Biochemist: The site on the bacterial cell filamentation protein Fic mixes greasy helical surface with charged side chains. How does a minibinder cover the one while accommodating the other?

Fic target: MNIHFLTLSEVLLILEDQIRNYGGLYGVRDLNLLSSAINMPQSSFQGEYLHKTIPAMAATYVYHICQNHPFIDGNKRVALASSLVFLAINGYAFNCPGEIVYKEIIAVAKGEIKKEELIKYYKKYSKKK

Starting binder: SEEEEEEAEELREIMRKVAYDLMEEVLEDMPEEEKEERRKIAEELFEVAEDFDPDNPEEGLRKFIRLLLRFFRFLFKKLR

In silico complex, binder last:
């Protein structure tokens, strides 16, 4: 099964949308950090993905966008939005209460949780359709 | 080109599946006050997939992503 990873162009569309609808200054602070973050979900070693499942890959978008902070504003929103778009286009539903989503995203942005913990969260709340 | 046609058709099929999956979510498990808005968005997603222009895929993809993000609007309002 082919996995449909987000392109740089698609993530920039997401940034544009999030800034337009929810405010903030539009801009990329560091293009190299952005490219690094969006390439992590598809990272492979010896022909195998480092992240083995679609929910794990979705969590990786969130983790690395938040940690790399590549945008002037909207890093948390783009991180979440990217993961939701990625899950949807790869056939997964995300069924998580909003208060839990906010708590986890904020914790990632603050450096309070590890990548593996976020992956566990995404596996719990992502269901293949 | 033949390669471009295959990529455009694959993208259209992804869009159709996403629209179908989200409509299923609306029908299955969603708060009543948000059902109608999201049902309309899922219908619009299907229309974008049906009207997809393989000669201008970026425009269709842009519309699709924007609608998809509207479907999830309730998650973004608190994240500034």
């Amino acid at each position: 099964m082919n996995i449909h990873f987000l392109t740089l162009s698609e993530v920039l569309l997401i940034l544009e949308d999030q800034i337009r609808n929810y405010g903030g200054l539009y801009g990329v602070r560091d293009l190299n950090l952005l490219s690094s973050a969006i390439n992590m979900p598809q990272s492979s070693f010896q022909g195998e993905y480092l992240h083995k499942t679609i929910p794990a890959m979705a969590a990786t978008y969130v983790y690395h966008i938040c940690q790399n902070h590549p945008f002037i504003d909207g890093n948390k929103r783009v991180a979440l939005a990217s993961s939701l778009v990625f899950l949807a286009i790869n056939g997964y539903a995300f069924n998580c209460p909003g208060e839990i989503v906010y708590k986890e995203i904020i914790a990632v942005a603050k450096g309070e949780i590890k990548k593996e913990e976020l992956i566990k969260y995404y596996k719990k709340y992502s269901k293949k359709k | 080109s033949e390669e471009e046609e295959e990529e455009a058709e694959e993208l259209r099929e992804i869009m159709r599946k996403v629209a179908y999956d989200l409509m299923e979510e609306v029908l299955e498990d969603m708060p009543e006050e948000e059902k109608e808005e999201r049902r309309k968005i899922a219908e619009e997603l299907f229309e974008v997939a049906e009207d997809f222009d393989p000669d201008n895929p970026e425009e269709g993809l842009r519309k699709f992503i924007r609608l998809l993000l509207r479907f999830f609007r309730f998650l973004f309002k608190k994240l500034r």

Structural biologist: It lays its third helix along the target's Leu13, Leu80, Leu84 and Val85, with its first helix beside Ala88, Ile89 and Lys129. All structures and binding outcomes here are predictions from modeled complexes, not measurements.

Biochemist: What does E10S/R62Y/L69F do?

Structural biologist: It ranks far worse, with no reliable placement on Fic. Originally, binder Glu10 touches target His4, Arg62 pairs with target Glu16, and Leu69 nestles among target Ile14, Asp17, Ala81 and Val85. Any of these changes could be responsible.

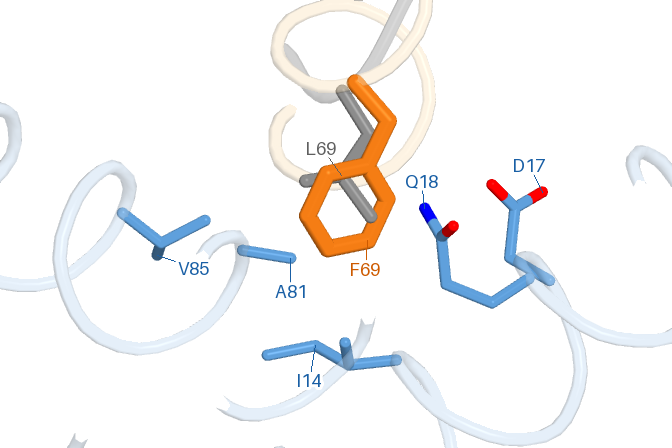
L69F near target Ile14, Asp17 and Val85, with the old side chain gray, the new one orange and target residues blue. Each close-up shows one of several predicted models, with close polar atoms joined by dashes; the description keeps to bonds found in a majority of the models.

Biochemist: And E24R/L69F/F76E?

Structural biologist: Predicted binding is far weaker, again without a trustworthy pose. Binder Glu24 loses the charge that complements target Lys129, and a carboxylate replaces the ring lying against target Leu80, Ala81 and Leu84. Both plausibly hurt.

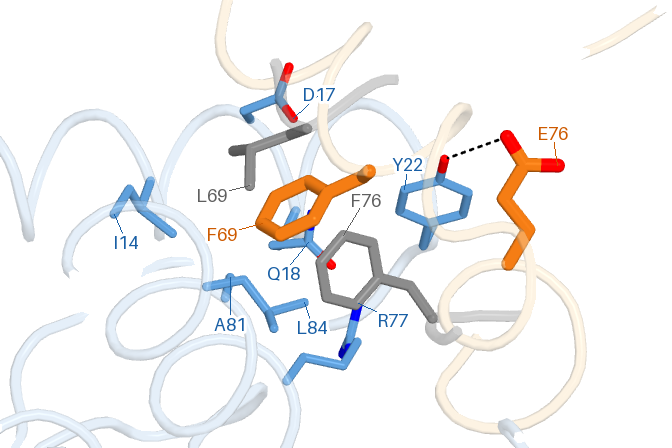
L69F/F76E near target Ile14, Ala81 and Leu84.

Biochemist: How about E10R/R73K/L79Y?

Structural biologist: The ranking is essentially unchanged, so the starting binder remains the working design. Binder Arg10 leaves target His4, and Lys73 grazes target Tyr22 as arginine does. Binder Tyr79 keeps the leucine's contacts with target Arg77 and Tyr102 but gives up Leu80 and Ile105.

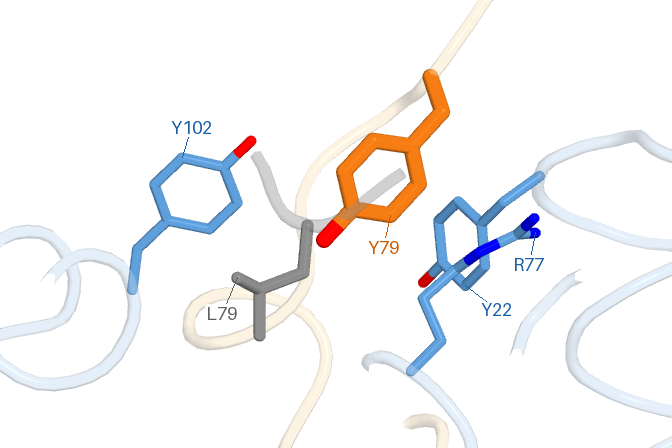
L79Y near target Arg77 and Tyr102, with the old binder laid onto the new pose.

Biochemist: What happens with V18T/E25Y/F76H?

Structural biologist: Predicted affinity is much lower. Binder Thr18 and Tyr25 hydrogen-bond to the target backbone, and His76 to target Gln18. However, position 18 loses target Ile89 and position 76 loses Leu84, so polar bonds may be poor compensation for nonpolar packing.

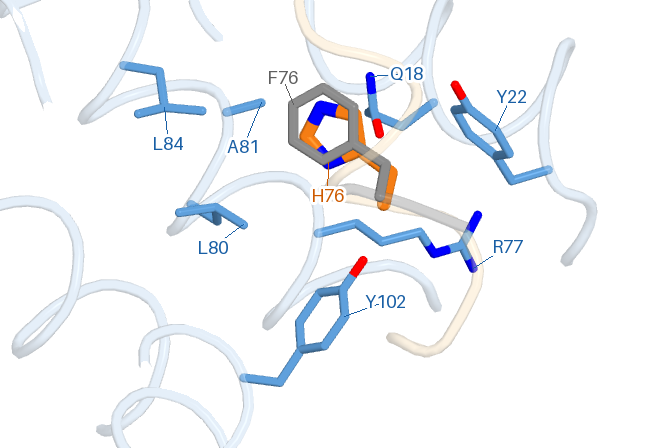
F76H near target Gln18, Leu80 and Leu84.

Biochemist: And I14E/E28K/L75A?

Structural biologist: This mutant ranks worse. None of the new side chains holds a contact, whereas binder Ile14 reaches target His4 and Ile89, and Leu75 reaches Leu84 and Val101. Shedding that combined hydrophobic cover is a possible cause.

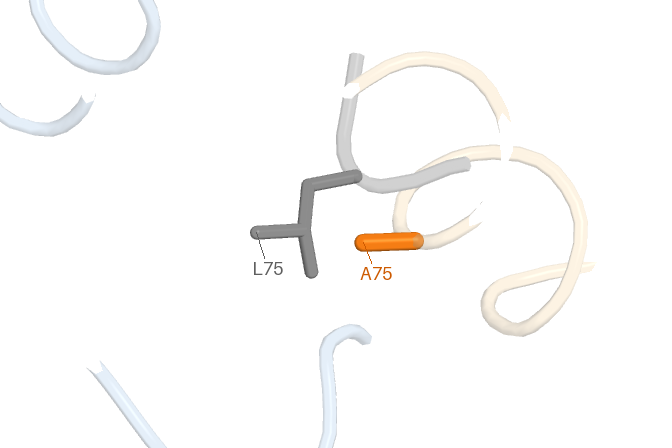
L75A, with the old binder laid onto the new pose and no target residue close enough to draw.

Biochemist: What about E10R/I14M/R73K?

Structural biologist: It ranks better and becomes the working design. Binder Met14 keeps target Ile89 while releasing His4, and binder Ile65 gains target Val85. E10R and R73K also appear in the neutral L79Y mutant, which hints that the flexible methionine helps, unless Tyr79 masks a benefit there.

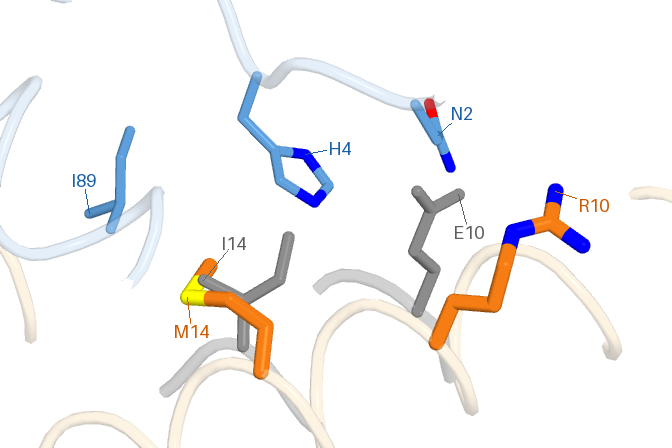
I14M/E10R near target Asn2, His4 and Ile89.

Biochemist: From there, V18A/L45F/K73R?

Structural biologist: Predicted binding is weaker. Binder Val18 rests on target Ala88 and Ile89, while alanine only brushes Ala88. Position 45 stays off the interface and position 73 stays marginal, so the smaller side chain is the likeliest cause.

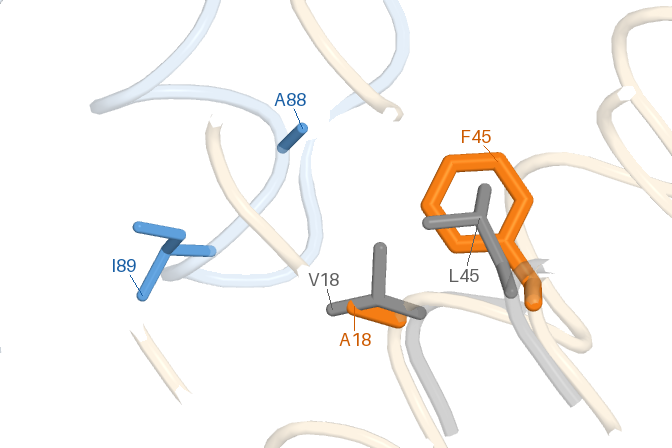
V18A/L45F, shown with target Ala88 and Ile89.

Biochemist: And I65V/L75F/F76M?

Structural biologist: That ranks far worse. Binder Phe75 adds target Phe94 and Val101, but Val65 retains only target Leu13, and Met76 only Leu80. The losses at 65 and 76 seem to outweigh the larger ring's reach.

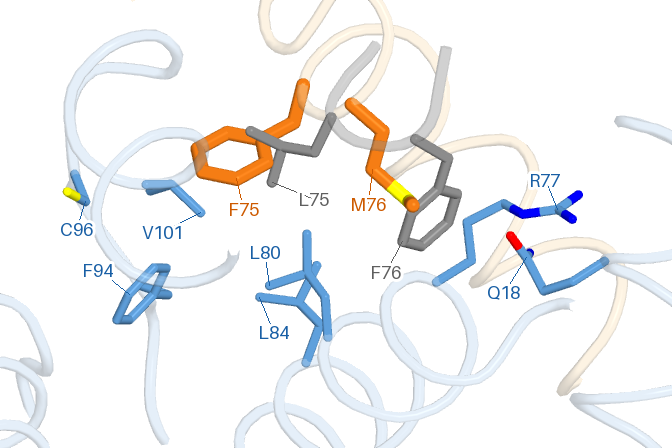
F76M/L75F near target Leu80, Leu84 and Phe94.

Biochemist: What comes of E25L/K77Y/R80Y?

Structural biologist: Predicted affinity is lower. Neither tyrosine settles on Fic, and binder Leu25 merely skims target Asn95. The original residues hardly touch the target either, so contacts explain little here.

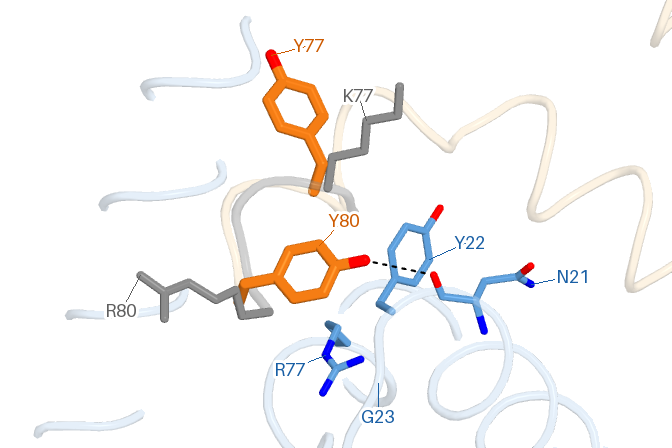
R80Y/K77Y near target Tyr22 and Arg77.

Biochemist: And E25A/R62Y/I65K?

Structural biologist: It ranks far worse and has no dependable pose. Binder Ile65 lies against target Glu10, Leu13 and Val85, where lysine would bring charge onto partly greasy surface. R62Y, replacing an arginine on target Leu13, is also suspect, as both mutants carrying it lack a clear pose.

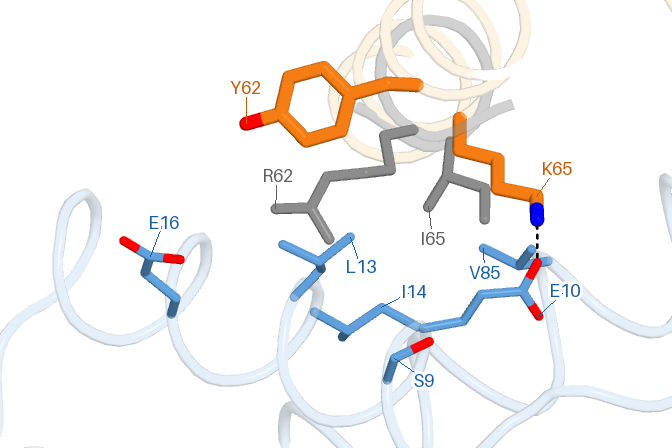
I65K/R62Y near target Glu10, Leu13 and Val85.

Biochemist: How does D21E/I65V/L69M fare?

Structural biologist: Predicted binding is much weaker. Binder Glu21 still meets target Lys129, but Val65 trades its former partners for target Ile14, and Met69 exchanges target Ile14 and Val85 for Ala81. These substitutions are conservative, suggesting that shape matters as well as hydrophobicity.

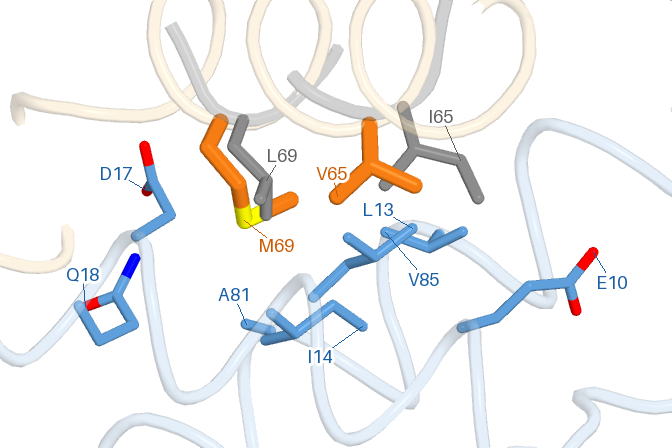
L69M/I65V near target Leu13, Ile14 and Val85.

Biochemist: What about L68M/F76I/R80A?

Structural biologist: Predicted affinity is higher, and this becomes the working design. Binder Met68 shifts from target Ala88 to Val85 and Ile89. Binder Ile76 gives up target Gln18 and Tyr22 but holds Leu80, Ala81 and Leu84 and adds Arg77, while Ala80 settles on target Tyr22. The nonpolar fit probably improves, though no substitution earns individual credit.

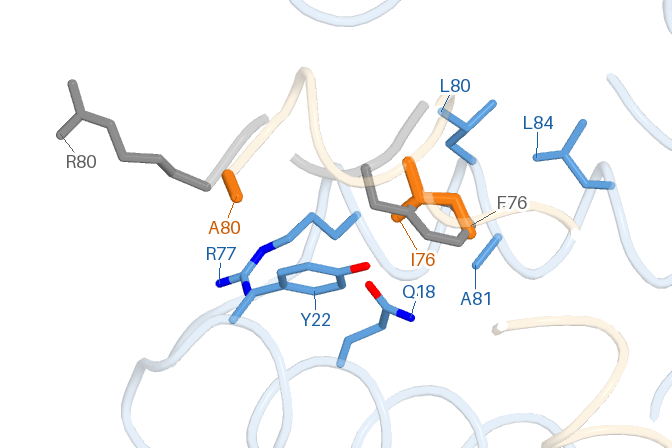
F76I/R80A near target Tyr22, Arg77 and Leu84.

Biochemist: Then E25L/L69F/K73E?

Structural biologist: It ranks far worse. Binder Leu25 is out of contact, Glu73 hydrogen-bonds to target Asn21 and Tyr22, and Phe69 adds target Gln18 and Ala81. Meanwhile, binder Ile65 loses target Leu13 and Val18 loses Ala88, so the ring may displace packing elsewhere.

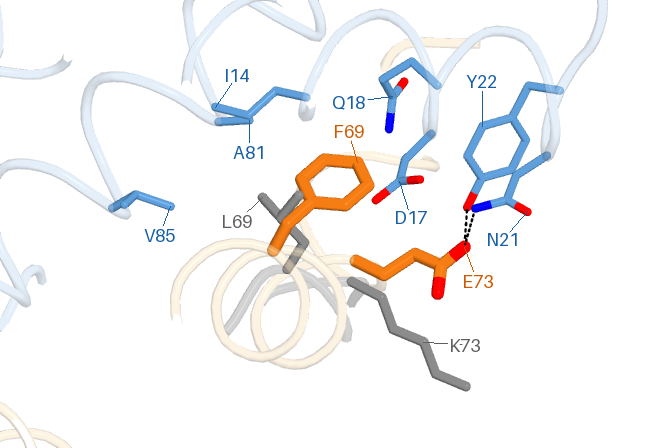
L69F/K73E near target Gln18, Asn21 and Tyr22.

Biochemist: And K17E/L75P/A80R?

Structural biologist: Predicted affinity is far lower. Binder Glu17 loses a faint contact, and Arg80 still meets target Tyr22. Binder Pro75 abandons target Leu84, Phe94 and Val101; lacking a backbone amide hydrogen, it probably also distorts the helix.

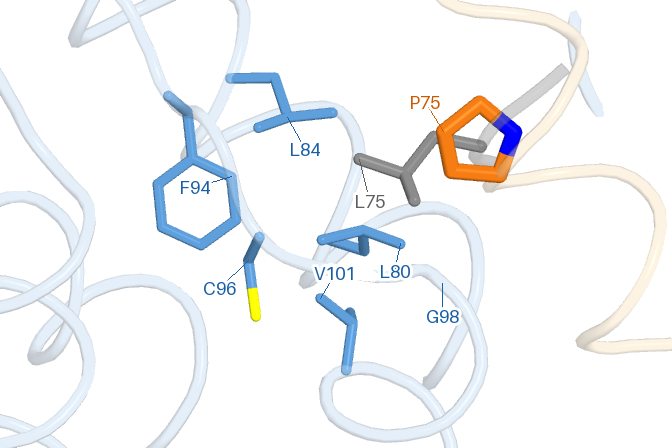
L75P near target Leu84, Phe94 and Val101.

Biochemist: What does L11I/V18T/K77E give?

Structural biologist: About the same ranking, so it is not carried forward. Binder Ile11 drops a glancing contact, and Glu77 stays on target Tyr22. Binder Thr18, shaped like valine, keeps target Ala88 and Ile89 and hydrogen-bonds to the Ala88 backbone. That suggests V18T is not the main problem in the earlier F76H mutant.

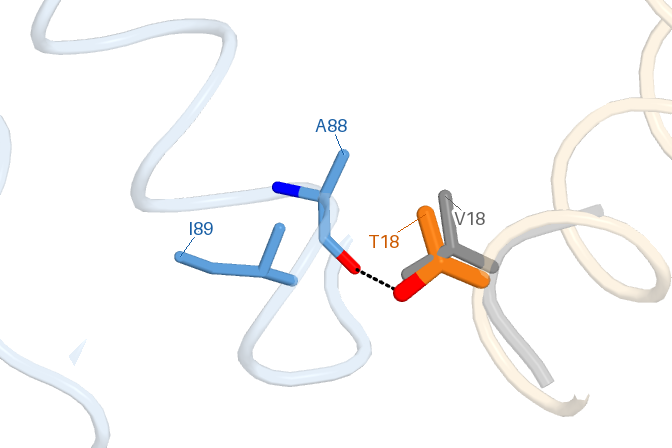
V18T near target Ala88 and Ile89.

Biochemist: And V18L/L75E/K78F?

Structural biologist: Predicted binding is weaker. Binder Leu18 loses target Ala88 and Ile89 despite being larger, so a beta-branched side chain may fit better. Binder Glu75 only grazes target Leu80 and Leu84, and Phe78 moves from target Gly98 to Tyr102.

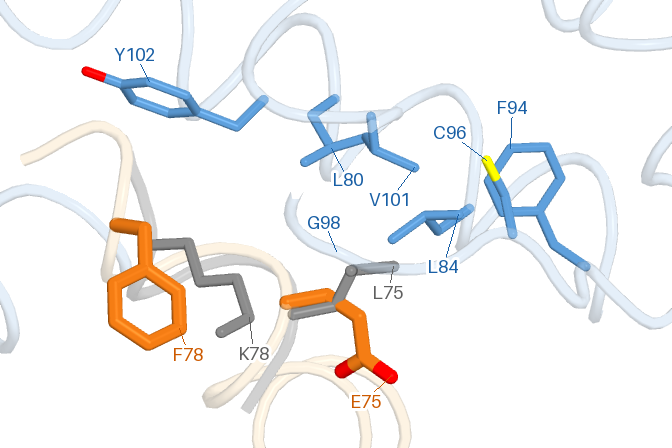
L75E/K78F near target Leu84, Gly98 and Tyr102.

Biochemist: How about K17Y/V18A/L69M?

Structural biologist: This one ranks far worse. Binder Tyr17 finds no partner, and Ala18 scarcely reaches target Ala88 and Ile89. Binder Met69 keeps target Ile14 and Asp17 and adds Ala81, yet every mutant replacing Leu69 fares badly, pointing to a preference for leucine's shape.

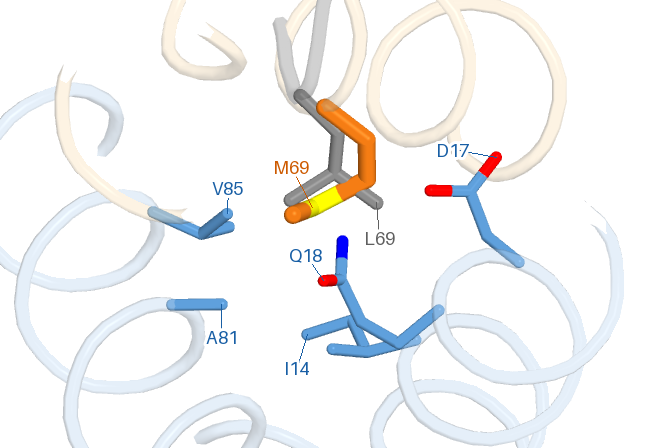
L69M near target Ile14, Asp17 and Ala81.

Biochemist: And E25D/A42V/L75E?

Structural biologist: Predicted affinity holds about level, and the working design stays. Binder Asp25 forms a salt bridge with target Lys129, Val42 is off the interface, and Glu75 again gives up the leucine's packing. Either the bridge compensates, or Leu75 matters less than its contacts imply.

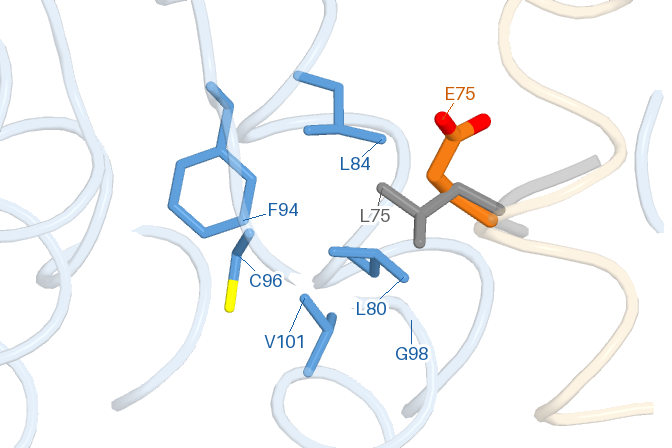
L75E near target Leu84, Phe94 and Val101.

Biochemist: Which design comes out on top?

Structural biologist: The one combining E10R/I14M/R73K with L68M/F76I/R80A. It ranks better than the start, and its interface is confidently predicted.

Final binder: SEEEEEEAERLREMMRKVAYDLMEEVLEDMPEEEKEERRKIAEELFEVAEDFDPDNPEEGLRKFIRLMLRFFKFLIKKLA

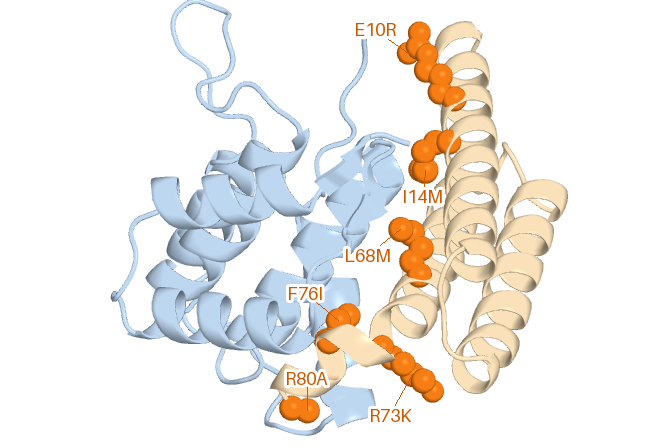
The final complex, with the target pale blue, the binder pale orange and side chains differing from the start as orange spheres.

Biochemist: So what does Fic want from a binder?

Structural biologist: The predictions favor a closely fitted hydrophobic face, although the substitutions come in groups and individual preferences remain inferences. On the binder's third helix, that means Ile65 against target Leu13 and Val85, Leu69 against Ile14, Met68 against Val85 and Ile89, and isoleucine or phenylalanine at 76 against Leu80 and Leu84. Binder Phe72 and Leu79 extend this face, while position 75 is more forgiving.

On the first helix, they favor Met14 against target Ile89, and valine or threonine at 18 against Ala88 and Ile89. Around the rim, binder carboxylates at 24 and 28 meet target Lys129, and Arg66 meets target Glu16.

They argue against shrinking or charging binder position 65, replacing Leu69, or using alanine or leucine at 18. Also avoid tyrosine at 62, proline at 75, and polar residues or methionine at 76.